# Candidate nanobody mutations against a YceI-family protein from Thermonema

The target is the polyisoprenoid-binding protein YceI from Thermonema, and the binder is a nanobody, with each chain numbered sequentially from its first residue.

Target sequence: MKTWKVDPTHAVVEFAVPHMVIGEVVGVFQRFEASLKVPSLEFEQAQLSARIETASIFTNHEPRDKHLCSADFFDTEHFPYMTFESRRFVSKGNRTYDIEGMLEIKGRALPFTLHAQYKGLQMDPWGNDRLGFAAEGKLNRILWGLTWNNLLQNGAYLIGHEVRLRIACELITEEAYKKLFAQG

Starting nanobody sequence: QVQLVESGGGLVQAGGSLRLSCAASGFTSNTWAEGWYRQAPGKEREFVAAIRWFDDSAYYADSVKGRFTISRDNAKNTVYLQMNSLKPEDTAVYYCAVKILRRTGTARLITYWGQGTQVTVSS

Backbone model:
């Protein structure tokens, strides 16, 4: 059993939600941590644990980011983290996996599945092994209590309910992760 | 703007204790870790201890493990280094540092430094 950690300098957690029916708001979460425990790269035996700091949300528009942190959305003072804990990795072939688990947002933990692709193992120029992953998911934000909205004059909603997630990351060994503190 | 102000340094006899403080301001949501480094005369600056902003987990250099404790007071935006069982080889200027994860362009960790506080351990 080996523990792998997300390299924060080679990782992105991106989301998109429909806006005005015809557009999208795209953003990221800038602070997160994840660990993958896996025996000998046998991913069906793996356990993924992840936490995202909700206040790290960034949409490149300060008033919107402030609103997303407020009680209307994430309420980051009372719910500083979202969490995902995997329960099962199901192989779908071609180095793809459905990662089934529980996603907790605003104190509500509900079943959720990430659709992941293992991109491979590479050794970096400093001799450290790296695992590559990409993942995506979709969620209905209303189920987790992210219900703020407004009506347009035509009766449509300002903000869509379906949130698309896209994740890309490199995982490094726990030993290599500790070296990030020594750089400086 | 990130600002770091160290205090608590001084002269102490071997076997004694000191507590360093680092008052920090100008933090953003992209702070990754806070920590302490030290530089003895004629030597390169070295890592001493760090605390993760995210979960307050702590990491130590082998030379100080078991003797030094890093902690954080979120209400005061202050990081502490409790230094016990001090040895003459702990004599150095101690620097507070913060690591910021910057995502404009290529993501990278950037370190901001305080001015330093002198710790002198006499035998």
């Amino acid at each position: 059993m080996k523990t792998w950690k997300v390299d924060p300098t080679h990782a992105v957690v991106e989301f998109a939600v429909p806006h005005m029916v015809i557009g999208e708001v795209v953003g990221v979460f800038q602070r997160f941590e994840a660990s993958l425990k896996v025996p000998s790269l046998e991913f069906e035996q793996a356990q993924l644990s992840a936490r995202i700091e909700t206040a790290s949300i960034f949409t490149n528009h300060e008033p919107r980011d402030k609103h997303l942190c407020s009680a209307d959305f994430f309420d980051t003072e009372h719910f500083p983290y979202m969490t995902f804990e995997s329960r099962r990795f199901v192989s779908k072939g071609n180095r793809t996996y459905d990662i089934e688990g529980m996603l907790e947002i605003k104190g509500r933990a509900l079943p959720f599945t990430l659709h992941a692709q293992y991109k491979g193992l590479q050794m970096d120029p400093w001799g450290n092994d790296r695992l590559g992953f990409a993942a995506e998911g979709k969620l209905n934000r209303i189920l987790w209590g992210l219900t703020w909205n407004n009506l347009l004059q035509n009766g449509a909603y300002l903000i869509g309910h379906e949130v698309r997630l896209r994740i890309a990351c490199e995982l490094i060994t726990e030993e290599a992760y500790k070296k990030l503190f020594a750089q400086g | 703007q990130v600002q770091l102000v160290e205090s608590g340094g001084g002269l102490v006899q071997a076997g004694g204790s000191l507590r360093l403080s680092c008052a920090a301001s100008g933090f953003t949501s992209n702070t990754w870790a806070e920590g302490w480094y030290r530089q003895a005369p004629g030597k390169e600056r070295e890592f001493v201890a760090a605390i993760r902003w995210f979960d307050d987990s702590a990491y130590y250099a082998d030379s100080v493990k078991g003797r030094f404790t890093i902690s954080r007071d979120n209400a005061k935006n202050t990081v502490y280094l409790q230094m016990n069982s001090l040895k003459p080889e702990d004599t150095a200027v101690y620097y507070c540092a913060v690591k910021i994860l910057r995502r404009t362009g290529t993501a990278r960790l950037i370190t901001y430094w305080g001015q330093g506080t002198q710790v002198t351990v006499s035998s």

All structures and binding outcomes described here are computed by a structure prediction model; none has been measured in an assay.

## 1. T104E

The first candidate carries T104E, in CDR3 of the nanobody. Predicted binding is essentially unchanged, so the parent sequence stays as it is. Thr104 has no lasting contact with the target, and neither does Glu104. The only difference at the interface is elsewhere: the backbone of binder Phe54, in CDR2, no longer hydrogen-bonds to target Tyr81. A side chain that points at no target residue probably has little to offer or to lose, even when it gains a negative charge.

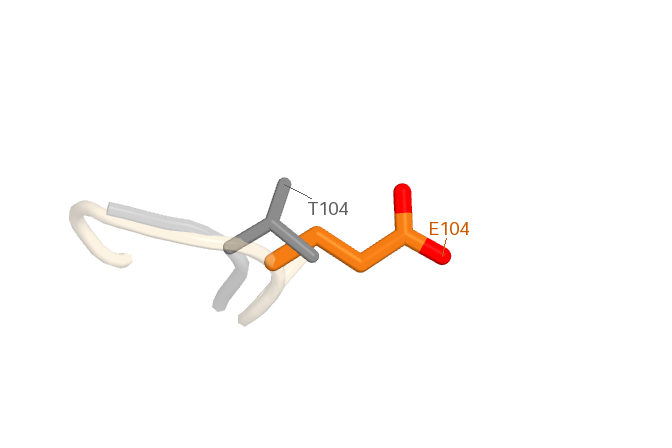
Close-up of T104E, with the old side chain in gray and the new one in orange; no target residue (blue) is close enough to be drawn. The close-ups each come from a single predicted structure, whose polar contacts are dashed; the text counts only contacts that most of the models share.

## 2. A50L

The next candidate has A50L, in CDR2. Predicted affinity is lower, and the mutation is not kept. In the parent sequence, the small Ala50 sits against target Phe181. With Leu50 the model no longer places the nanobody with confidence, so no new contacts can be described. Leucine is considerably larger than alanine, and the likeliest reading is that there is little spare room beside Phe181.

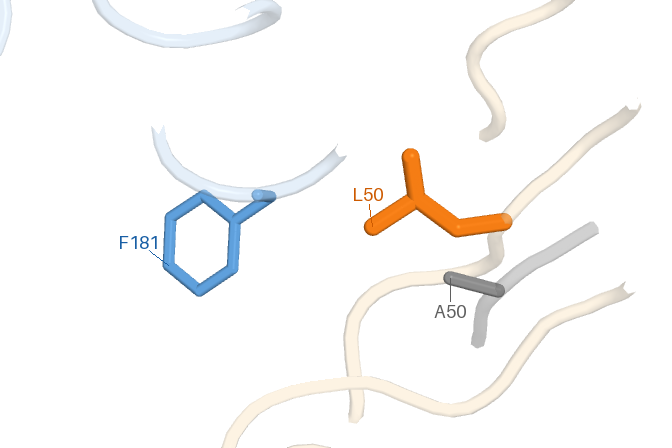
Close-up of A50L, with target residue Phe181.

## 3. A107Q

Here the mutation is A107Q, in CDR3. Predicted binding is about the same as before, and the parent sequence is retained. Ala107 rests on target Thr9. Gln107 is longer and polar, yet it only grazes Pro8, Thr9 and Ala11 of the target. The added length seems to gain no firm partner, which would fit the flat outcome.

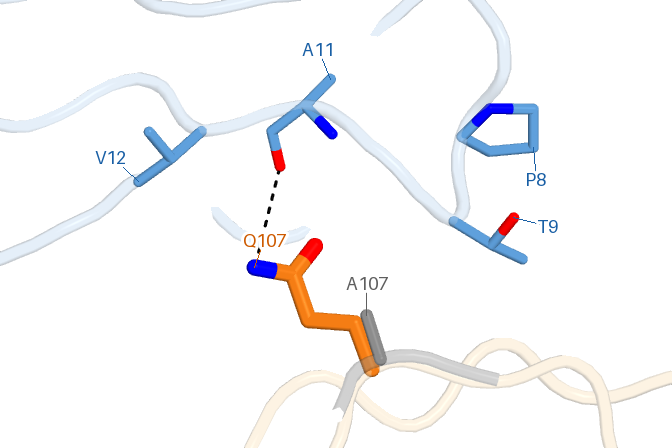
Close-up of A107Q, with target residues Pro8, Thr9, Ala11 and Val12.

## 4. T31V

This candidate carries T31V, in CDR1. Predicted affinity is higher, and T31V enters the parent sequence. The contacts do not explain why. The backbone of Thr31 hydrogen-bonds to target Arg31, whereas Val31 has no lasting contact with the target, and binder Phe54 also stops touching target Glu53. On contacts alone the change looks like a loss, so the source of the improvement remains open.

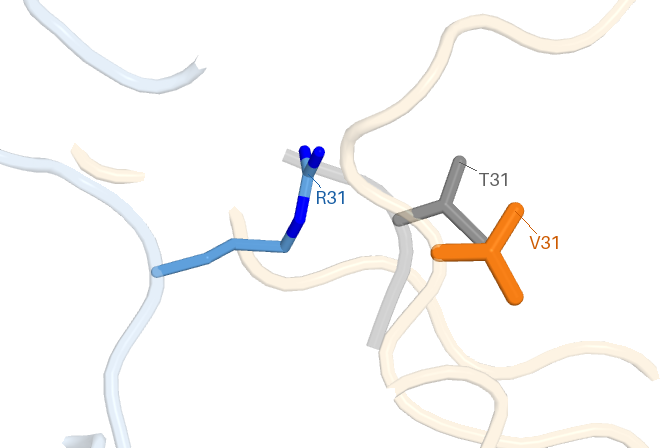
Close-up of T31V, with target residue Arg31.

## 5. N30I, Y59T and L101F

Three mutations come together: N30I in CDR1, Y59T in CDR2 and L101F in CDR3. Predicted binding is greatly reduced, and none is carried forward. In the parent sequence, Asn30 lies at the edge of target Arg31, Tyr59 packs against Tyr177, Lys178 and Phe181, and Leu101 covers Pro8. The model has no reliable placement for the triple mutant, so the fate of these contacts is unknown. Threonine is smaller than tyrosine and has no aromatic ring, which may contribute, but the candidate cannot show which mutation does the damage.

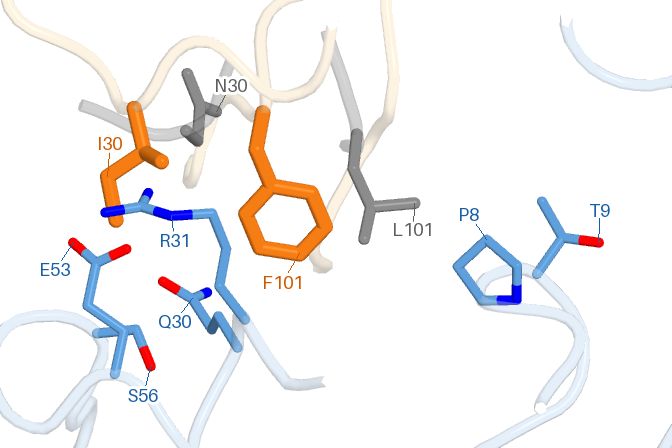
Close-up of L101F and N30I, laid onto the pose of the earlier design, with target residues Pro8, Thr9, Gln30, Arg31, Glu53 and Ser56.

## 6. R52K and W53A

Two neighbors in CDR2 change at once, R52K and W53A. Predicted affinity is higher, and both join the parent sequence. Arg52 forms a salt bridge with target Glu33 and packs on Phe181. Lys52 keeps both interactions, adds a hydrogen bond to Tyr177 and packs on that residue too, although it also lies close to the like-charged Lys5. Trp53 has no lasting contact with the target, and nor does Ala53. Nearby, binder Phe54 now reaches Arg31 and binder Leu109 reaches Thr9. Lysine probably works here because it preserves the positive charge facing Glu33, but the gain cannot be divided between the two mutations.

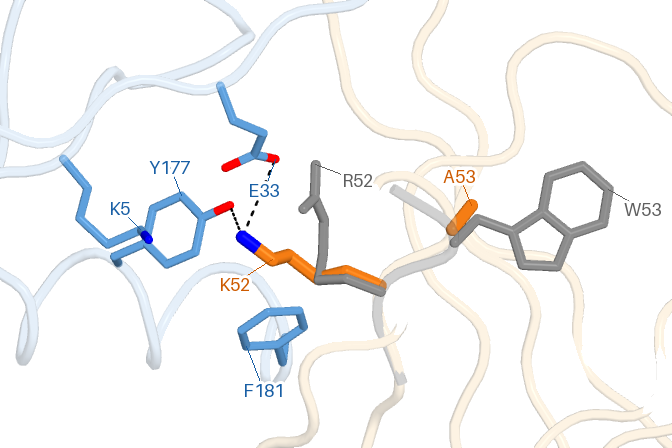
Close-up of R52K and W53A, with target residues Lys5, Glu33, Tyr177 and Phe181.

## 7. T28L, W32F and E34M

This candidate combines three CDR1 mutations: T28L, W32F and E34M. Predicted binding is improved, and all three are kept. Trp32 packs on target Pro8, Tyr177, Leu180 and Phe181, and Phe32 touches the same residues. Positions 28 and 34 have no lasting target contact before or after. Elsewhere, binder Trp113 gains contact with Gly184 while Thr111 loses it, and binder Asp55 comes near the like-charged Glu33. Phenylalanine is smaller than tryptophan but still aromatic and nonpolar, which may be why the packing survives. Which mutation brings the improvement is not resolved.

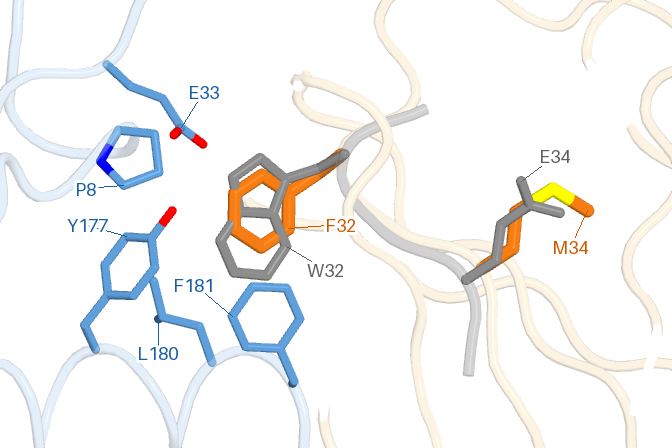
Close-up of W32F and E34M, with target residues Pro8, Glu33, Tyr177, Leu180 and Phe181.

## 8. A58T and T106R

The mutations are A58T in CDR2 and T106R in CDR3. Predicted affinity is much the same, and the parent sequence does not change. Neither position has a lasting contact with the target, before or after. The added positive charge of Arg106 finds no partner on the target, which plausibly accounts for the lack of effect.

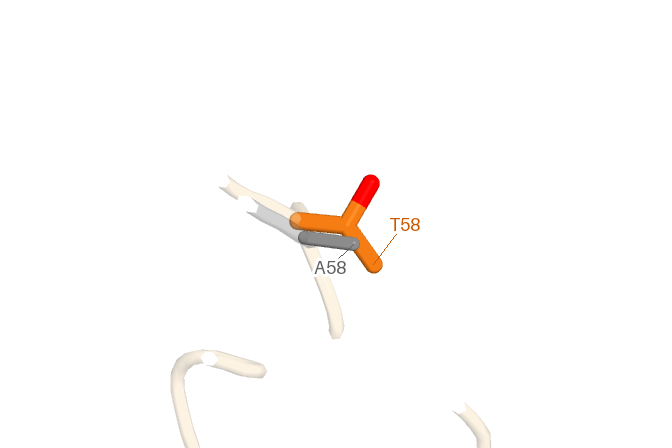
Close-up of A58T; no target residue is close enough to be drawn.

## 9. S29D, A58T and A107I

A58T returns, now with S29D in CDR1 and A107I in CDR3. Predicted binding is improved, and the three mutations become part of the parent sequence. Ser29 has no lasting target contact, while Asp29 comes within marginal reach of Arg31. Position 58 still touches nothing on the target. Ala107 and Ile107 both pack on Thr9. Isoleucine offers more nonpolar surface than alanine, a possible source of the gain, though no candidate separates it from the other two mutations.

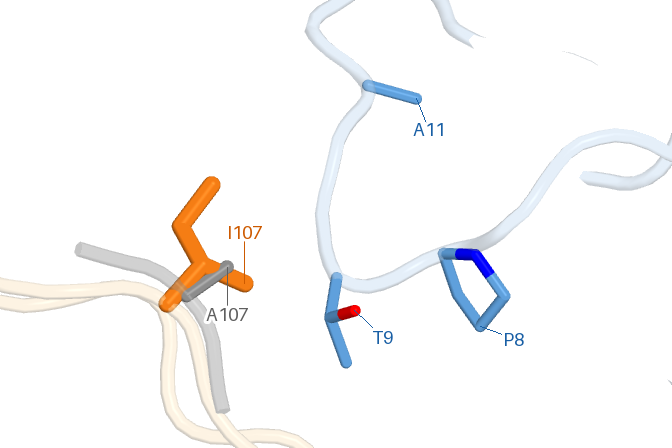
Close-up of A107I, with target residues Pro8, Thr9 and Ala11.

## 10. N30H, Y59K and R103Q

One mutation falls in each CDR: N30H, Y59K and R103Q. Predicted affinity is far lower, and the parent sequence stands. There, Asn30 hydrogen-bonds to and packs on target Arg31, and Tyr59 packs on Lys178 and Phe181. The side chain of Arg103 hydrogen-bonds to the backbone of Pro8, Ala11 and Gln30 while packing on Gln30 and Phe32. The mutant has no trustworthy predicted placement. Y59K, like Y59T before it, removes an aromatic ring from this surface, which may matter, but both were tested only in company.

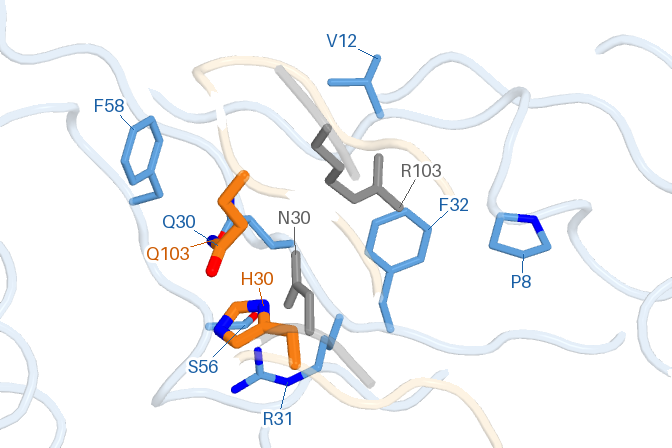
Close-up of R103Q and N30H, laid onto the pose of the earlier design, with target residues Pro8, Val12, Gln30, Arg31, Phe32, Ser56 and Phe58.

## 11. F32Y, A50I and K52L

This candidate joins F32Y in CDR1 with A50I and K52L in CDR2. Predicted binding is greatly reduced, and the mutations are dropped. Tyr32 gains a hydrogen bond to target Tyr177 and keeps Pro8 and Phe181, but loses Leu180. Ile50 still packs on Phe181. Leu52 packs on Tyr177 and Phe181, but the salt bridge with Glu33 and the hydrogen bond to Tyr177 are gone. Binder Ala33 and Phe47 also lose contact with Phe181 and Ala182, respectively. Removing the positive charge opposite Glu33 is a likely contributor, although the three effects are not separated.

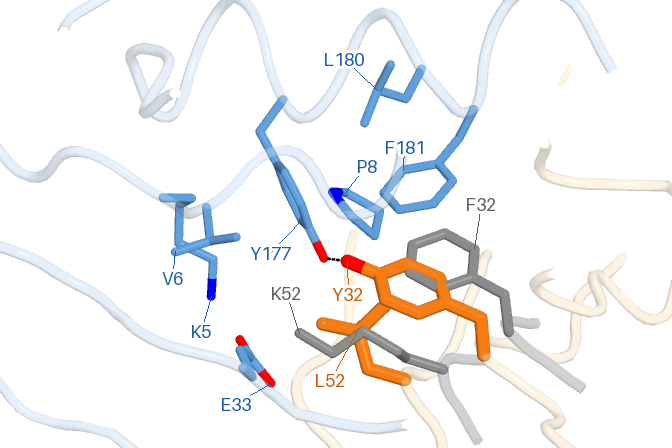
Close-up of F32Y and K52L, with target residues Lys5, Val6, Pro8, Glu33, Tyr177, Leu180 and Phe181.

## 12. F32L, L101Y and I107E

The changes are F32L in CDR1, with L101Y and I107E in CDR3. Predicted affinity is far lower, and the parent sequence is retained. In it, Phe32 packs on target Pro8, Leu180 and Phe181, Leu101 on Pro8, and Ile107 on Thr9. The model finds no dependable arrangement for the mutant. Glu107 would put a negative charge where a nonpolar side chain sits, which could be unfavorable, but the blame cannot be assigned among the three.

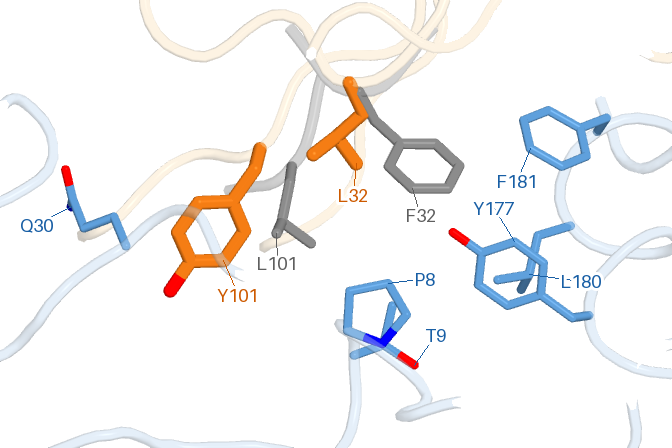
Close-up of F32L and L101Y, laid onto the pose of the earlier design, with target residues Pro8, Thr9, Gln30, Tyr177, Leu180 and Phe181.

## 13. I107L

A single mutation, I107L, is tested in CDR3. Predicted binding is reduced, and Ile107 stays. Leu107 still packs on target Thr9, but binder Asn30 no longer packs on Arg31, and Arg103 loses its hydrogen bonds to the backbone of Pro8 and Ala11. Leucine and isoleucine are equally large and both nonpolar, so the difference probably lies in side-chain shape.

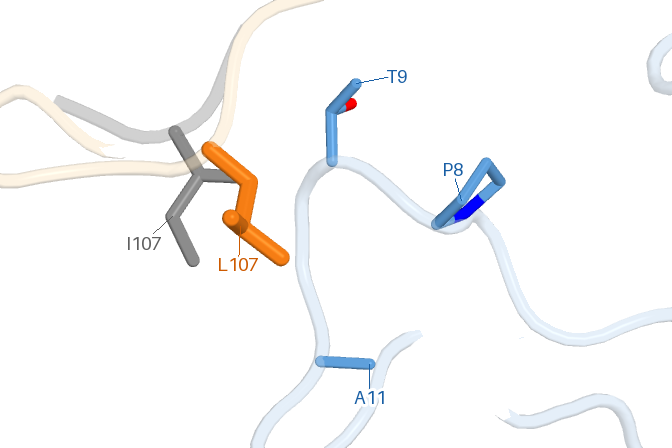
Close-up of I107L, with target residues Pro8, Thr9 and Ala11.

## 14. N30Q

N30Q, in CDR1, is also tested alone. Predicted affinity is lower, and the parent sequence keeps Asn30. Asn30 hydrogen-bonds to and packs on target Arg31, whereas Gln30 makes only marginal contact with target Gln30 and Arg31. Binder Leu109 also loses Thr9. Glutamine carries the same amide on a longer chain, so the extra length is the probable problem.

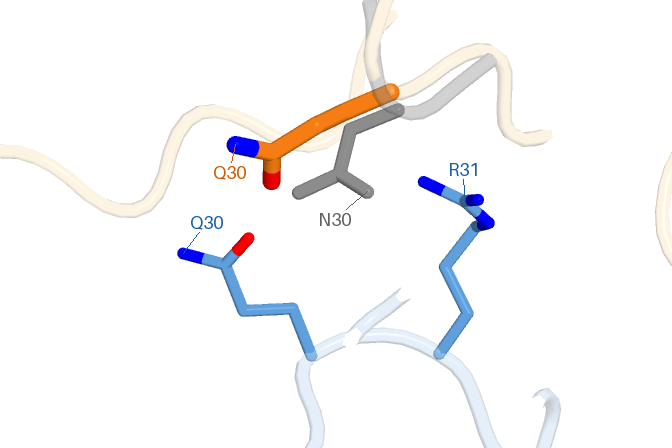
Close-up of N30Q, with target residues Gln30 and Arg31.

## 15. N30H and K99F

This candidate pairs N30H in CDR1 with K99F in CDR3. Predicted binding is greatly reduced, and neither mutation is adopted. Besides the Asn30 contacts with Arg31, the parent sequence has Lys99 packing on target Phe181 and hydrogen-bonding through its side chain to the backbone of Gln183. No confident placement emerges for the double mutant. Phenylalanine cannot make that side-chain hydrogen bond, a plausible part of the loss, but the share due to N30H is unknown.

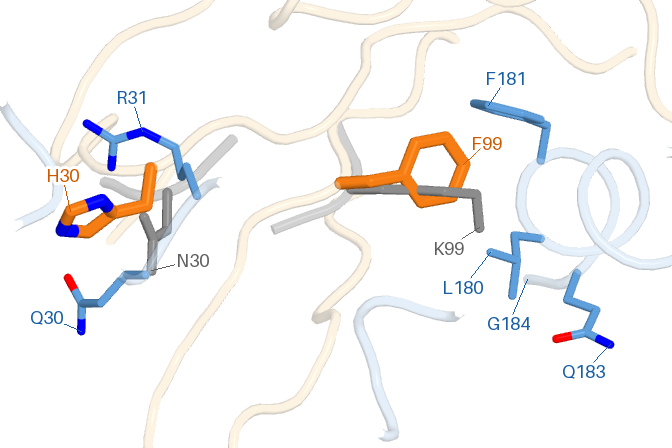
Close-up of N30H and K99F, laid onto the pose of the earlier design, with target residues Arg31, Gln30, Leu180, Phe181, Gln183 and Gly184.

## The final design

The best design is the parent sequence reached with S29D, A58T and A107I, which also carries T31V, R52K, W53A, T28L, W32F and E34M. Its predicted affinity is far higher than that of the starting nanobody, and the model is moderately confident in its interface.

Final nanobody sequence: QVQLVESGGGLVQAGGSLRLSCAASGFLDNVFAMGWYRQAPGKEREFVAAIKAFDDSTYYADSVKGRFTISRDNAKNTVYLQMNSLKPEDTAVYYCAVKILRRTGTIRLITYWGQGTQVTVSS

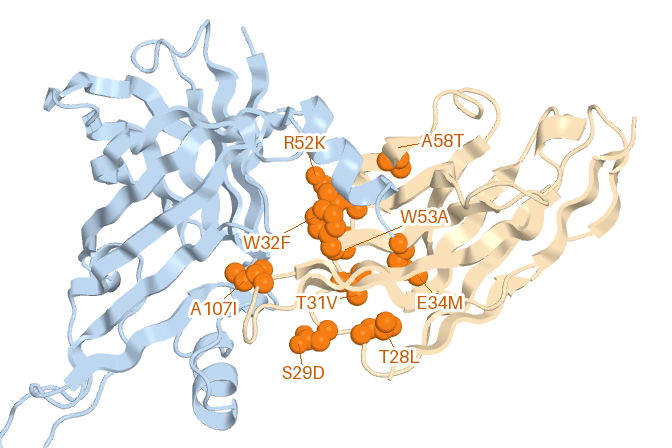
The whole final complex, with the target in pale blue, the nanobody in pale orange and the side chains that differ from the start shown as orange spheres.

## What this target wants from a binder

The predictions favor a nonpolar, aromatic-rich surface against target Pro8, Leu180 and Phe181, framed by a few well-placed polar contacts. At position 32, tryptophan and phenylalanine both fit; tyrosine and leucine appear only in failing combinations, so their own effects are uncertain. Position 50 favors a small alanine, since leucine alone lowers predicted affinity. Tyr59 and Leu101 are best kept, although their replacements were never tested singly.

Position 52 favors a positive charge facing Glu33, with lysine preferred in combination with W53A. Asn30 suits Arg31, and the longer glutamine is predicted to be worse. Arg103 and Lys99 hydrogen-bond through their side chains to the target backbone and are prudent to preserve, though the evidence again comes from combined mutations. Beside Thr9, isoleucine at position 107 is favored over leucine, while glutamine was merely neutral in place of the original alanine.

The predictions advise against crowding Phe181 from position 50, removing the charge at position 52, or changing several contact residues at once. Positions without target contact, such as 104, tolerate change, but T31V shows that a predicted gain can arise without any visible new contact.